Fitting a nanobody to a cupin domain

The surface this nanobody covers is made mostly of loops, with a short stretch of strand on one side and a small helix on another. It belongs to a cupin domain-containing protein from Hyphomicrobiales, and it offers a nonpolar patch of prolines, valines and alanines bordered by charged side chains. Every structure and outcome described here comes from computation, and none has been measured.

Target sequence: MPRPLLIDPKDCADEKWSDPNRGSYRYRQMLSSSVTDSDSFAAGIMAFSAGDQWAVHRHPEAEIYFGLEGEADVEVDGRLYRLKPETLLFIPGGSFHGVPPTPGRFRFFYAFATDRLENISYTFRDEA

Starting nanobody: EVQLVESGGGLVQAGGSLRLSCVASGIIISFISRAWYRQPPGNERDWVATIAGEKEFYADSVKGRFTVSRDNAKNTLYLQMNSLEPEDTATYYCWDFYYNIWGQGTLVTVSS

Computed backbone of the complex, before any changes:
């Protein structure tokens, strides 16, 4: 039975996507049943330095991004949305989305309504 | 099949200018983000500039000297490089965000 958790990102592992040609950002998994005694949500922080990117992909799970620092465009289904601090972007399940190269430091909180990040099946547009 | 081909690289003296071109074959998407990256000898690939929609973004090291632009009718991305410095020596790569594809690169050498 999961219990309340207070999680500081400084205590989370600093991770990279497995293929740097598809994702050059770093992220910290803060809530996921693979790293915490939790359920129902996978969430954390993604962090971009200038020129970092996240290739266009989709997955069945809907996702939110909530801006924390800096600002950059996020592409969803071929349209650009400007994410900045205290702005929330809802990404419907199945929508293609990605982050073009950022102009500077850019950080956001992400969350999926799923138990753990590793269960998400990513489909990249370039896999077709 | 979408392909990107860079051209326009070469040897130039410091203070000089070059214009790089990146021709895309296959597909045009007017709101696709495209970017230039460069890889200095013995170093990792660095971001240079991005054009996305009507917006342009530049790395701090090139602001005011480099201009990214595109000609959608010719399916071509450009990088105008002015006031070149020896530190700009690198292989320059064109990248398309939508297809996540890279060109083969064009070498720029800036001599002092």
């Amino acid at each position: 039975m999961p219990r309340p958790l207070l999680i500081d990102p400084k205590d989370c592992a600093d991770e990279k996507w497995s293929d740097p040609n598809r994702g050059s950002y770093r992220y910290r998994q803060m809530l996921s049943s693979s790293v915490t005694d939790s359920d129902s949500f996978a969430a954390g922080i993604m962090a971009f330095s200038a020129g970092d990117q996240w290739a266009v992909h989709r997955h069945p799970e809907a996702e939110i991004y909530f801006g924390l620092e800096g600002e950059a465009d996020v592409e969803v289904d071929g349209r650009l949305y400007r994410l900045k601090p205290e702005t929330l972007l809802f990404i419907p399940g199945g929508s293609f989305h990605g982050v073009p190269p950022t102009p500077g430091r850019f950080r956001f909180f992400y969350a999926f309504a799923t138990d753990r990040l590793e269960n998400i099946s990513y489909t990249f547009r370039d896999e077709a | 099949e979408v392909q990107l081909v860079e051209s326009g690289g070469g040897l130039v003296q410091a203070g000089g200018s070059l214009r790089l071109s990146c021709v895309a074959s296959g597909i045009i998407i007017s709101f696709i983000s495209r970017a230039w990256y460069r890889q200095p000898p013995g170093n990792e690939r660095d971001w240079v500039a991005t054009i996305a929609g009507e917006k342009e973004f530049y790395a701090d090291s090139v602001k005011g000297r480099f201009t990214v632009s595109r000609d959608n009718a010719k399916n071509t991305l450009y990088l105008q490089m002015n006031s070149l410095e020896p530190e700009d020596t690198a292989t320059y790569y064109c990248w398309d965000f939508y297809y996540n594809i890279w060109g083969q690169g064009t070498l720029v050498t800036v001599s002092s």

Numbering runs sequentially along each chain, without an antibody scheme. In the starting model, the nanobody's CDR3 sets Trp95 and Phe97 against the target's loops, while its framework residues Tyr37 and Trp47 meet the turn around target Gly51. Each step makes one or more swaps in the parent sequence, meaning the best design so far.

The first step, Y98F, removes the hydroxyl from a CDR3 tyrosine that lies against target Arg125 and hydrogen bonds to it. The swap is predicted to be harmful, and the variant has no reliable placement on the target. Since phenylalanine keeps the ring, the hydroxyl is probably what this polar edge of the site needs.

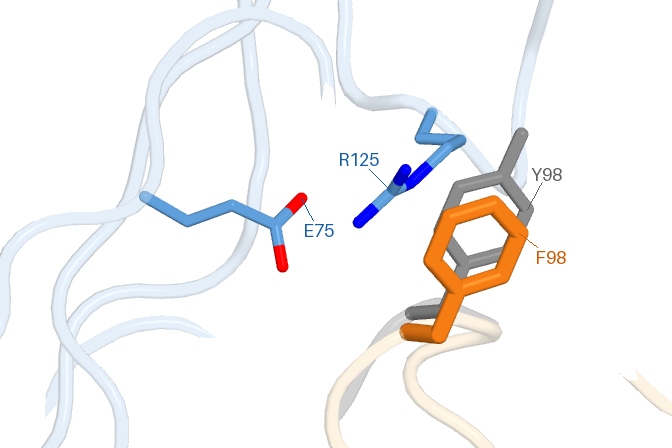
Y98F beside target Glu75 and Arg125, with the old side chain in gray, the new one in orange and target residues in blue. Throughout, dashed lines are the polar contacts of just the one model drawn; the text counts only contacts that most of the models share.

Next door, F97W enlarges a ring that nestles among target Val56, Glu75, Gly98, Val99 and Pro100. This ranks worse than the parent sequence. No dependable complex emerges, but a plausible reading is that a hollow suited to phenylalanine cannot easily take tryptophan's double ring.

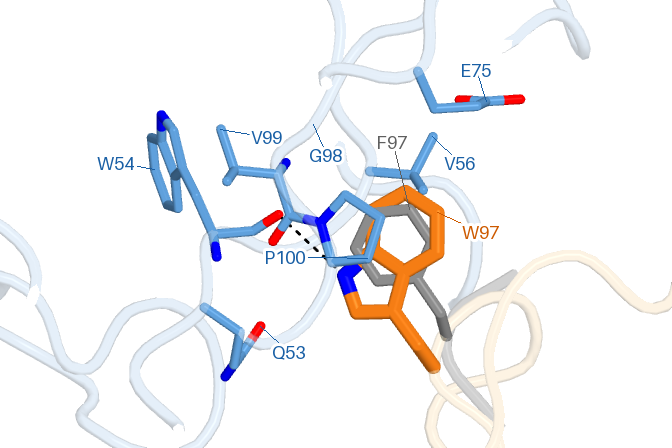
F97W among target Gln53, Trp54, Val56, Glu75, Gly98, Val99 and Pro100.

Y99K puts a positive charge in place of a CDR3 tyrosine that only grazes target Asp126. Despite that nearby acid, lysine is expected to hurt, and the binding geometry becomes uncertain. So faint a contact does not explain the loss, though the ring may help shape the loop.

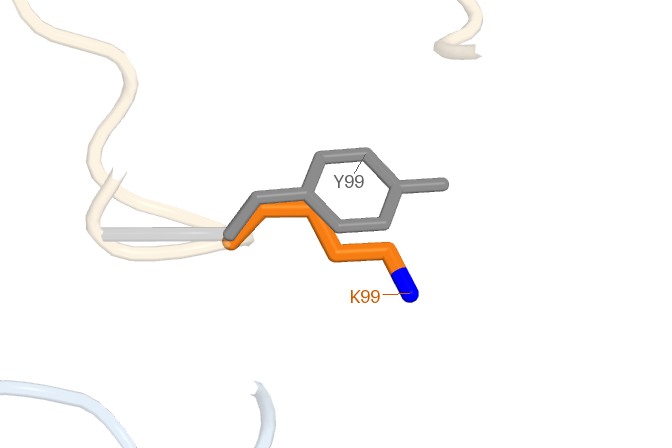
Y99K, with no target residue near enough to be drawn.

F97D returns to the nanobody's ring on the valine and proline patch and substitutes a short acid. The variant ranks worse, with no convincing fit. Aspartate would give up nonpolar contact and bring a negative charge near target Glu75. Together with the tryptophan result, this suggests that both size and chemistry matter here.

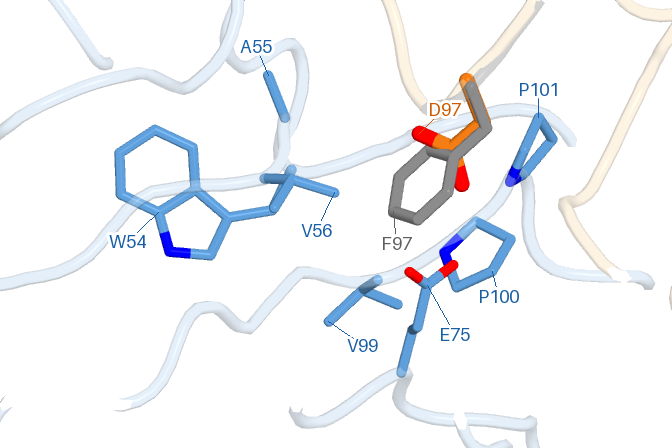
F97D laid onto the parent's pose, with target residues including Val56, Glu75, Val99 and Pro100.

With Y98L, the tyrosine bonded to target Arg125 gives way to a branched hydrocarbon. The change is predicted to be harmful and leaves the nanobody's position in doubt. Leucine and phenylalanine both lack a side chain that can hydrogen bond, which again points to the hydroxyl.

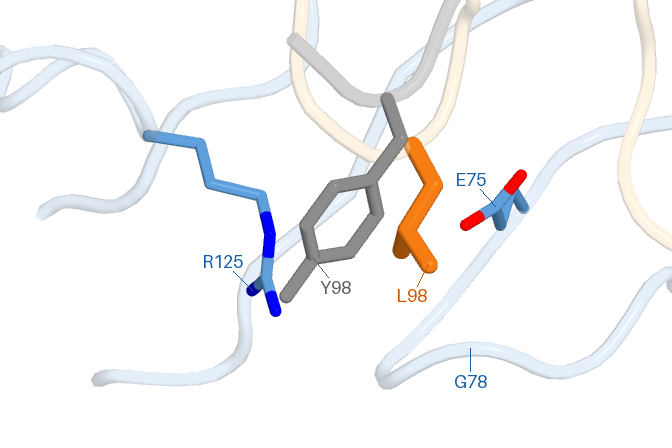
Y98L near target Glu75, Gly78 and Arg125.

In CDR2, K55Q neutralizes a lysine that sits close to another positive charge, target Arg82. Glutamine ranks worse, and no trustworthy arrangement is found. Relief of repulsion cannot account for that. Target Asp73 is also nearby, however, so the lysine may gain more from the acid than it loses to the arginine.

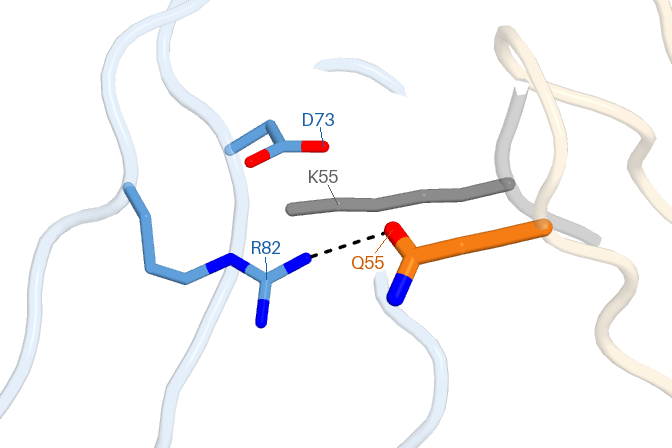
K55Q with target Asp73 and Arg82.

G53R adds a long, charged side chain at a CDR2 glycine that has no lasting contact with the target. It is expected to hurt, so the starting design remains the parent sequence. The complex is too uncertain to supply a reason. Perhaps the loop needs glycine's flexibility, or lacks room for arginine.

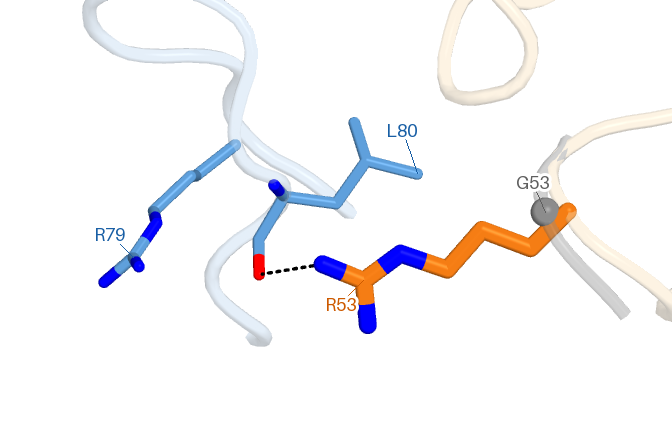
G53R near target Arg79 and Leu80.

Further along CDR2, F57Y adds a hydroxyl to the ring resting on target Pro103. This swap is predicted to be helpful and enters the parent sequence. The new tyrosine keeps the proline contact and forms a hydrogen bond to target Arg82. It probably suits this boundary because it offers a flat face to the proline and a polar tip to the charged residue beyond.

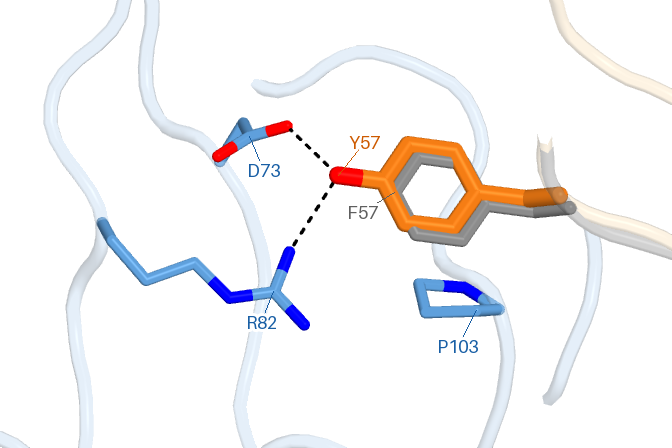
F57Y with target Asp73, Arg82 and Pro103.

Y57V trades that tyrosine, with its contacts to target Arg82 and Pro103, for a small branched residue. The result ranks far worse, and tyrosine stays. The variant has no well-defined position on the target, plausibly because valine supplies neither the broad ring nor the hydrogen bond.

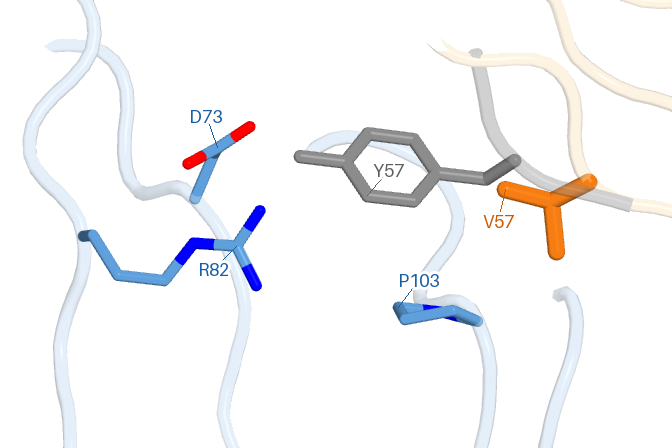
Y57V with target Asp73, Arg82 and Pro103.

A52K lengthens a CDR2 alanine that lightly brushes target Asp73 and Leu80. Lysine is predicted to be very harmful, and the model no longer settles on a complex. Although its charge could in principle pair with the aspartate, the space may be too tight for so long a side chain.

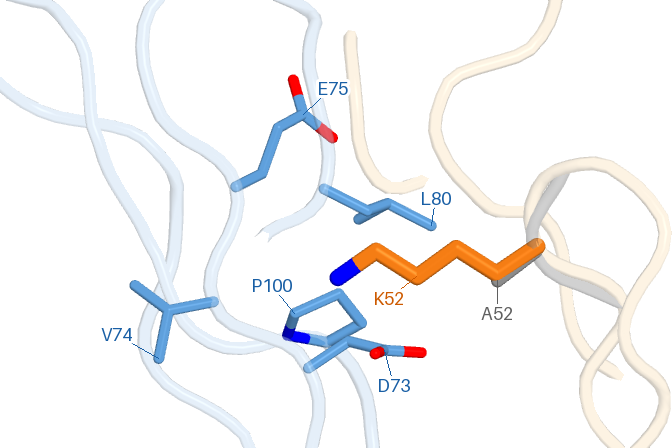
A52K laid onto the parent's pose, beside target Asp73, Val74, Glu75, Leu80 and Pro100.

The next step combines S30E, E56T and N100R. Neither Ser30 in CDR1 nor Glu56 in CDR2 touches the target consistently. In the current parent sequence, Asn100 in CDR3 leans on target Ala55 and hydrogen bonds to the backbone of target Asn21. Together the swaps are expected to help, and all three are carried forward.

The nanobody's Glu30 and Thr56 still make no regular contact, but Arg100 lies along target Asn21, Ala55 and Phe124 and forms salt bridges with Asp126 and Glu127 on the helix. Elsewhere, nanobody Ala35 comes against target Pro101, nanobody Thr50 hydrogen bonds to that proline's backbone, and the hydrogen bond from nanobody Tyr98 moves from target Arg125 to Glu75. Arginine reaching the acidic helix is an attractive explanation, but this step cannot assign credit to any one swap.

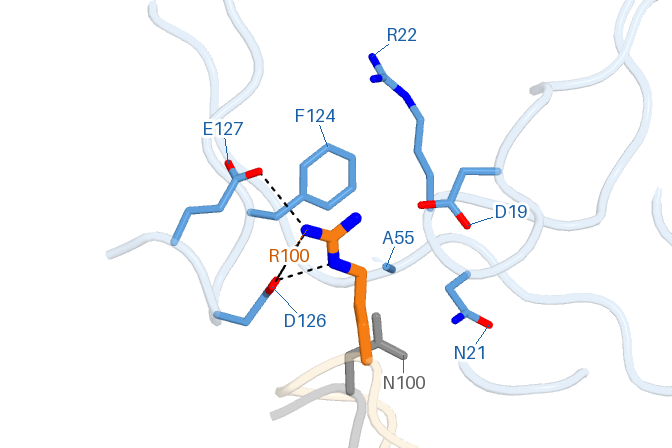
N100R with target Asp19, Asn21, Arg22, Ala55, Phe124, Asp126 and Glu127.

R34L replaces a CDR1 arginine that makes no sustained contact with the target. It ranks worse and is dropped. Leucine does not engage the target either, although nanobody Phe97 now touches target Trp54, and nanobody Tyr99 meets target Arg125 and Asp126. These added contacts do not explain the decline, which may arise within the nanobody itself.

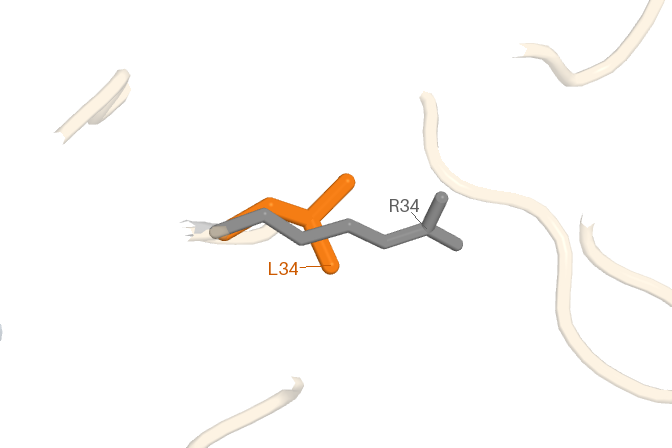
R34L, with no target residue within drawing range.

A52K now comes up in the updated parent sequence, where the alanine still skims target Asp73 and Leu80. Again it is expected to hurt badly, with no credible binding arrangement. Getting the same result in two backgrounds suggests a local problem, such as crowding.

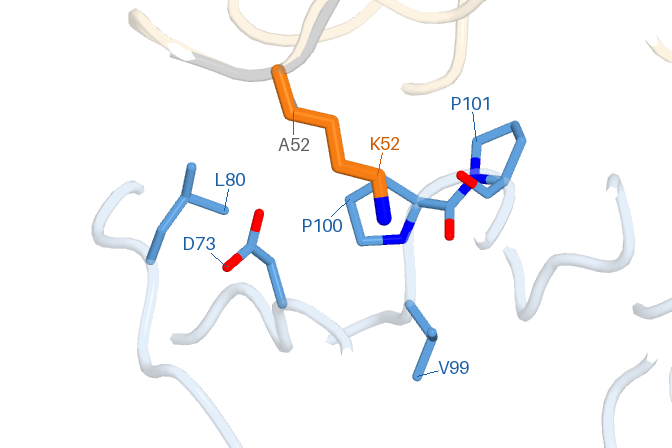
A52K laid onto the parent's pose, near target Asp73, Leu80, Val99, Pro100 and Pro101.

A52G goes the other way, removing the methyl group that sits by target Asp73 and Leu80. Glycine also ranks far worse and leaves the complex unresolved. Crowding alone therefore cannot describe this position. Alanine may be small enough to fit while still filling a gap or restraining the backbone in a way glycine cannot.

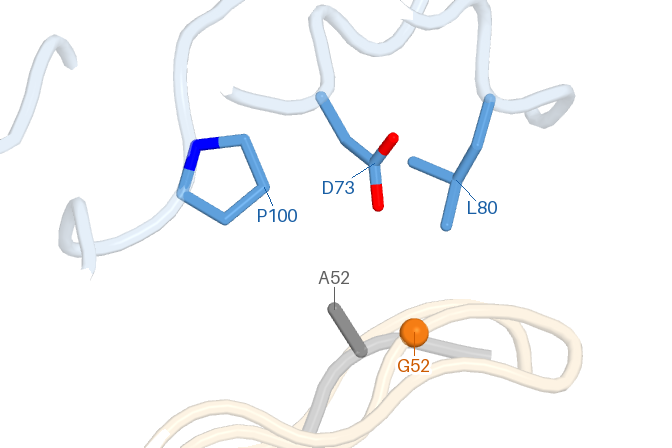
A52G with target Asp73, Leu80 and Pro100.

Another combined step makes S33I, A52K and R100N. The nanobody's Ser33, in CDR1, rests on target Pro100, its Ala52 lies at the edge of target Asp73 and Leu80, and its Arg100 pairs with the helix acids. The set is predicted to be very harmful, gives no reliable structure and is discarded. A52K could be enough to explain this, and losing the salt bridges may add to it. The isoleucine cannot be judged separately.

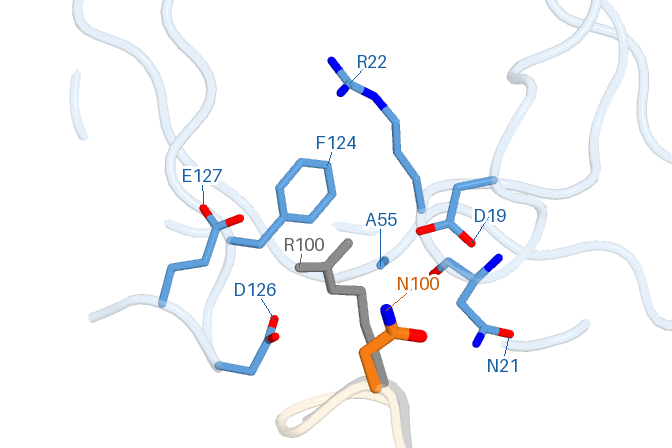
R100N laid onto the parent's pose, with target residues including Asn21, Ala55, Phe124, Asp126 and Glu127.

I29L shifts the branch point of a CDR1 side chain that has no persistent target contact. The variant ranks far better and becomes the parent sequence. Leucine itself only just reaches target Arg125, but CDR3 adjusts. Its Phe97 gains a backbone-to-backbone hydrogen bond with target Val56, its Tyr99 settles on target Asp126, and its Tyr98 comes away from target Arg125. The benefit is probably indirect, with leucine's shape letting the neighboring loop seat better.

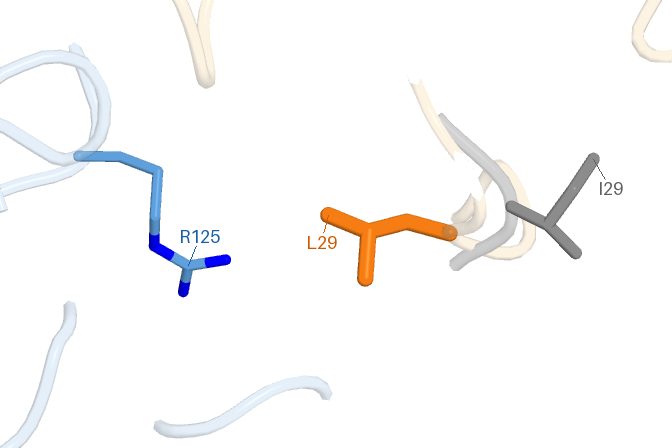
I29L with target Arg125.

That design is the best overall. It carries I29L, S30E, E56T, F57Y and N100R, ranks far better than the start, and has a confidently predicted interface.

Final nanobody: EVQLVESGGGLVQAGGSLRLSCVASGIILEFISRAWYRQPPGNERDWVATIAGEKTYYADSVKGRFTVSRDNAKNTLYLQMNSLEPEDTATYYCWDFYYRIWGQGTLVTVSS

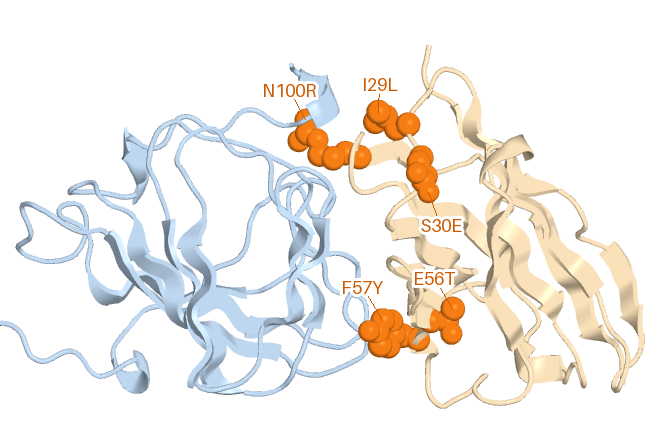
The whole final complex, with the target in pale blue, the nanobody in pale orange and side chains that differ from the start as orange spheres.

The predictions favor a binder that covers this target's nonpolar loops with aromatic rings of suitable size. Nanobody Phe97 is central, lying on target Ala55, Val56, Gly98, Val99 and Pro100, and it is preferred over both a larger ring and an acid. The nanobody's Tyr37, Trp47 and Trp95 extend the aromatic surface, though no step tests them.

At the polar border, the predictions favor tyrosines and positive charges. Nanobody Tyr57 covers target Pro103 while hydrogen bonding to Asp73 and Arg82, nanobody Tyr98 bonds to target Glu75, and nanobody Tyr99 lies on the helix. The binder's Lys55 forms a salt bridge with target Asp73 in the final model, and its Arg100, introduced alongside two other swaps, pairs with target Asp126 and Glu127.

Binder positions with little direct contact matter too: the models prefer leucine at 29, arginine at 34, alanine at 52 and glycine at 53. They argue against stripping the hydroxyls from the binder's Tyr57 and Tyr98, neutralizing its Lys55, or placing a lysine at 52 or 99 simply because a target acid is close by.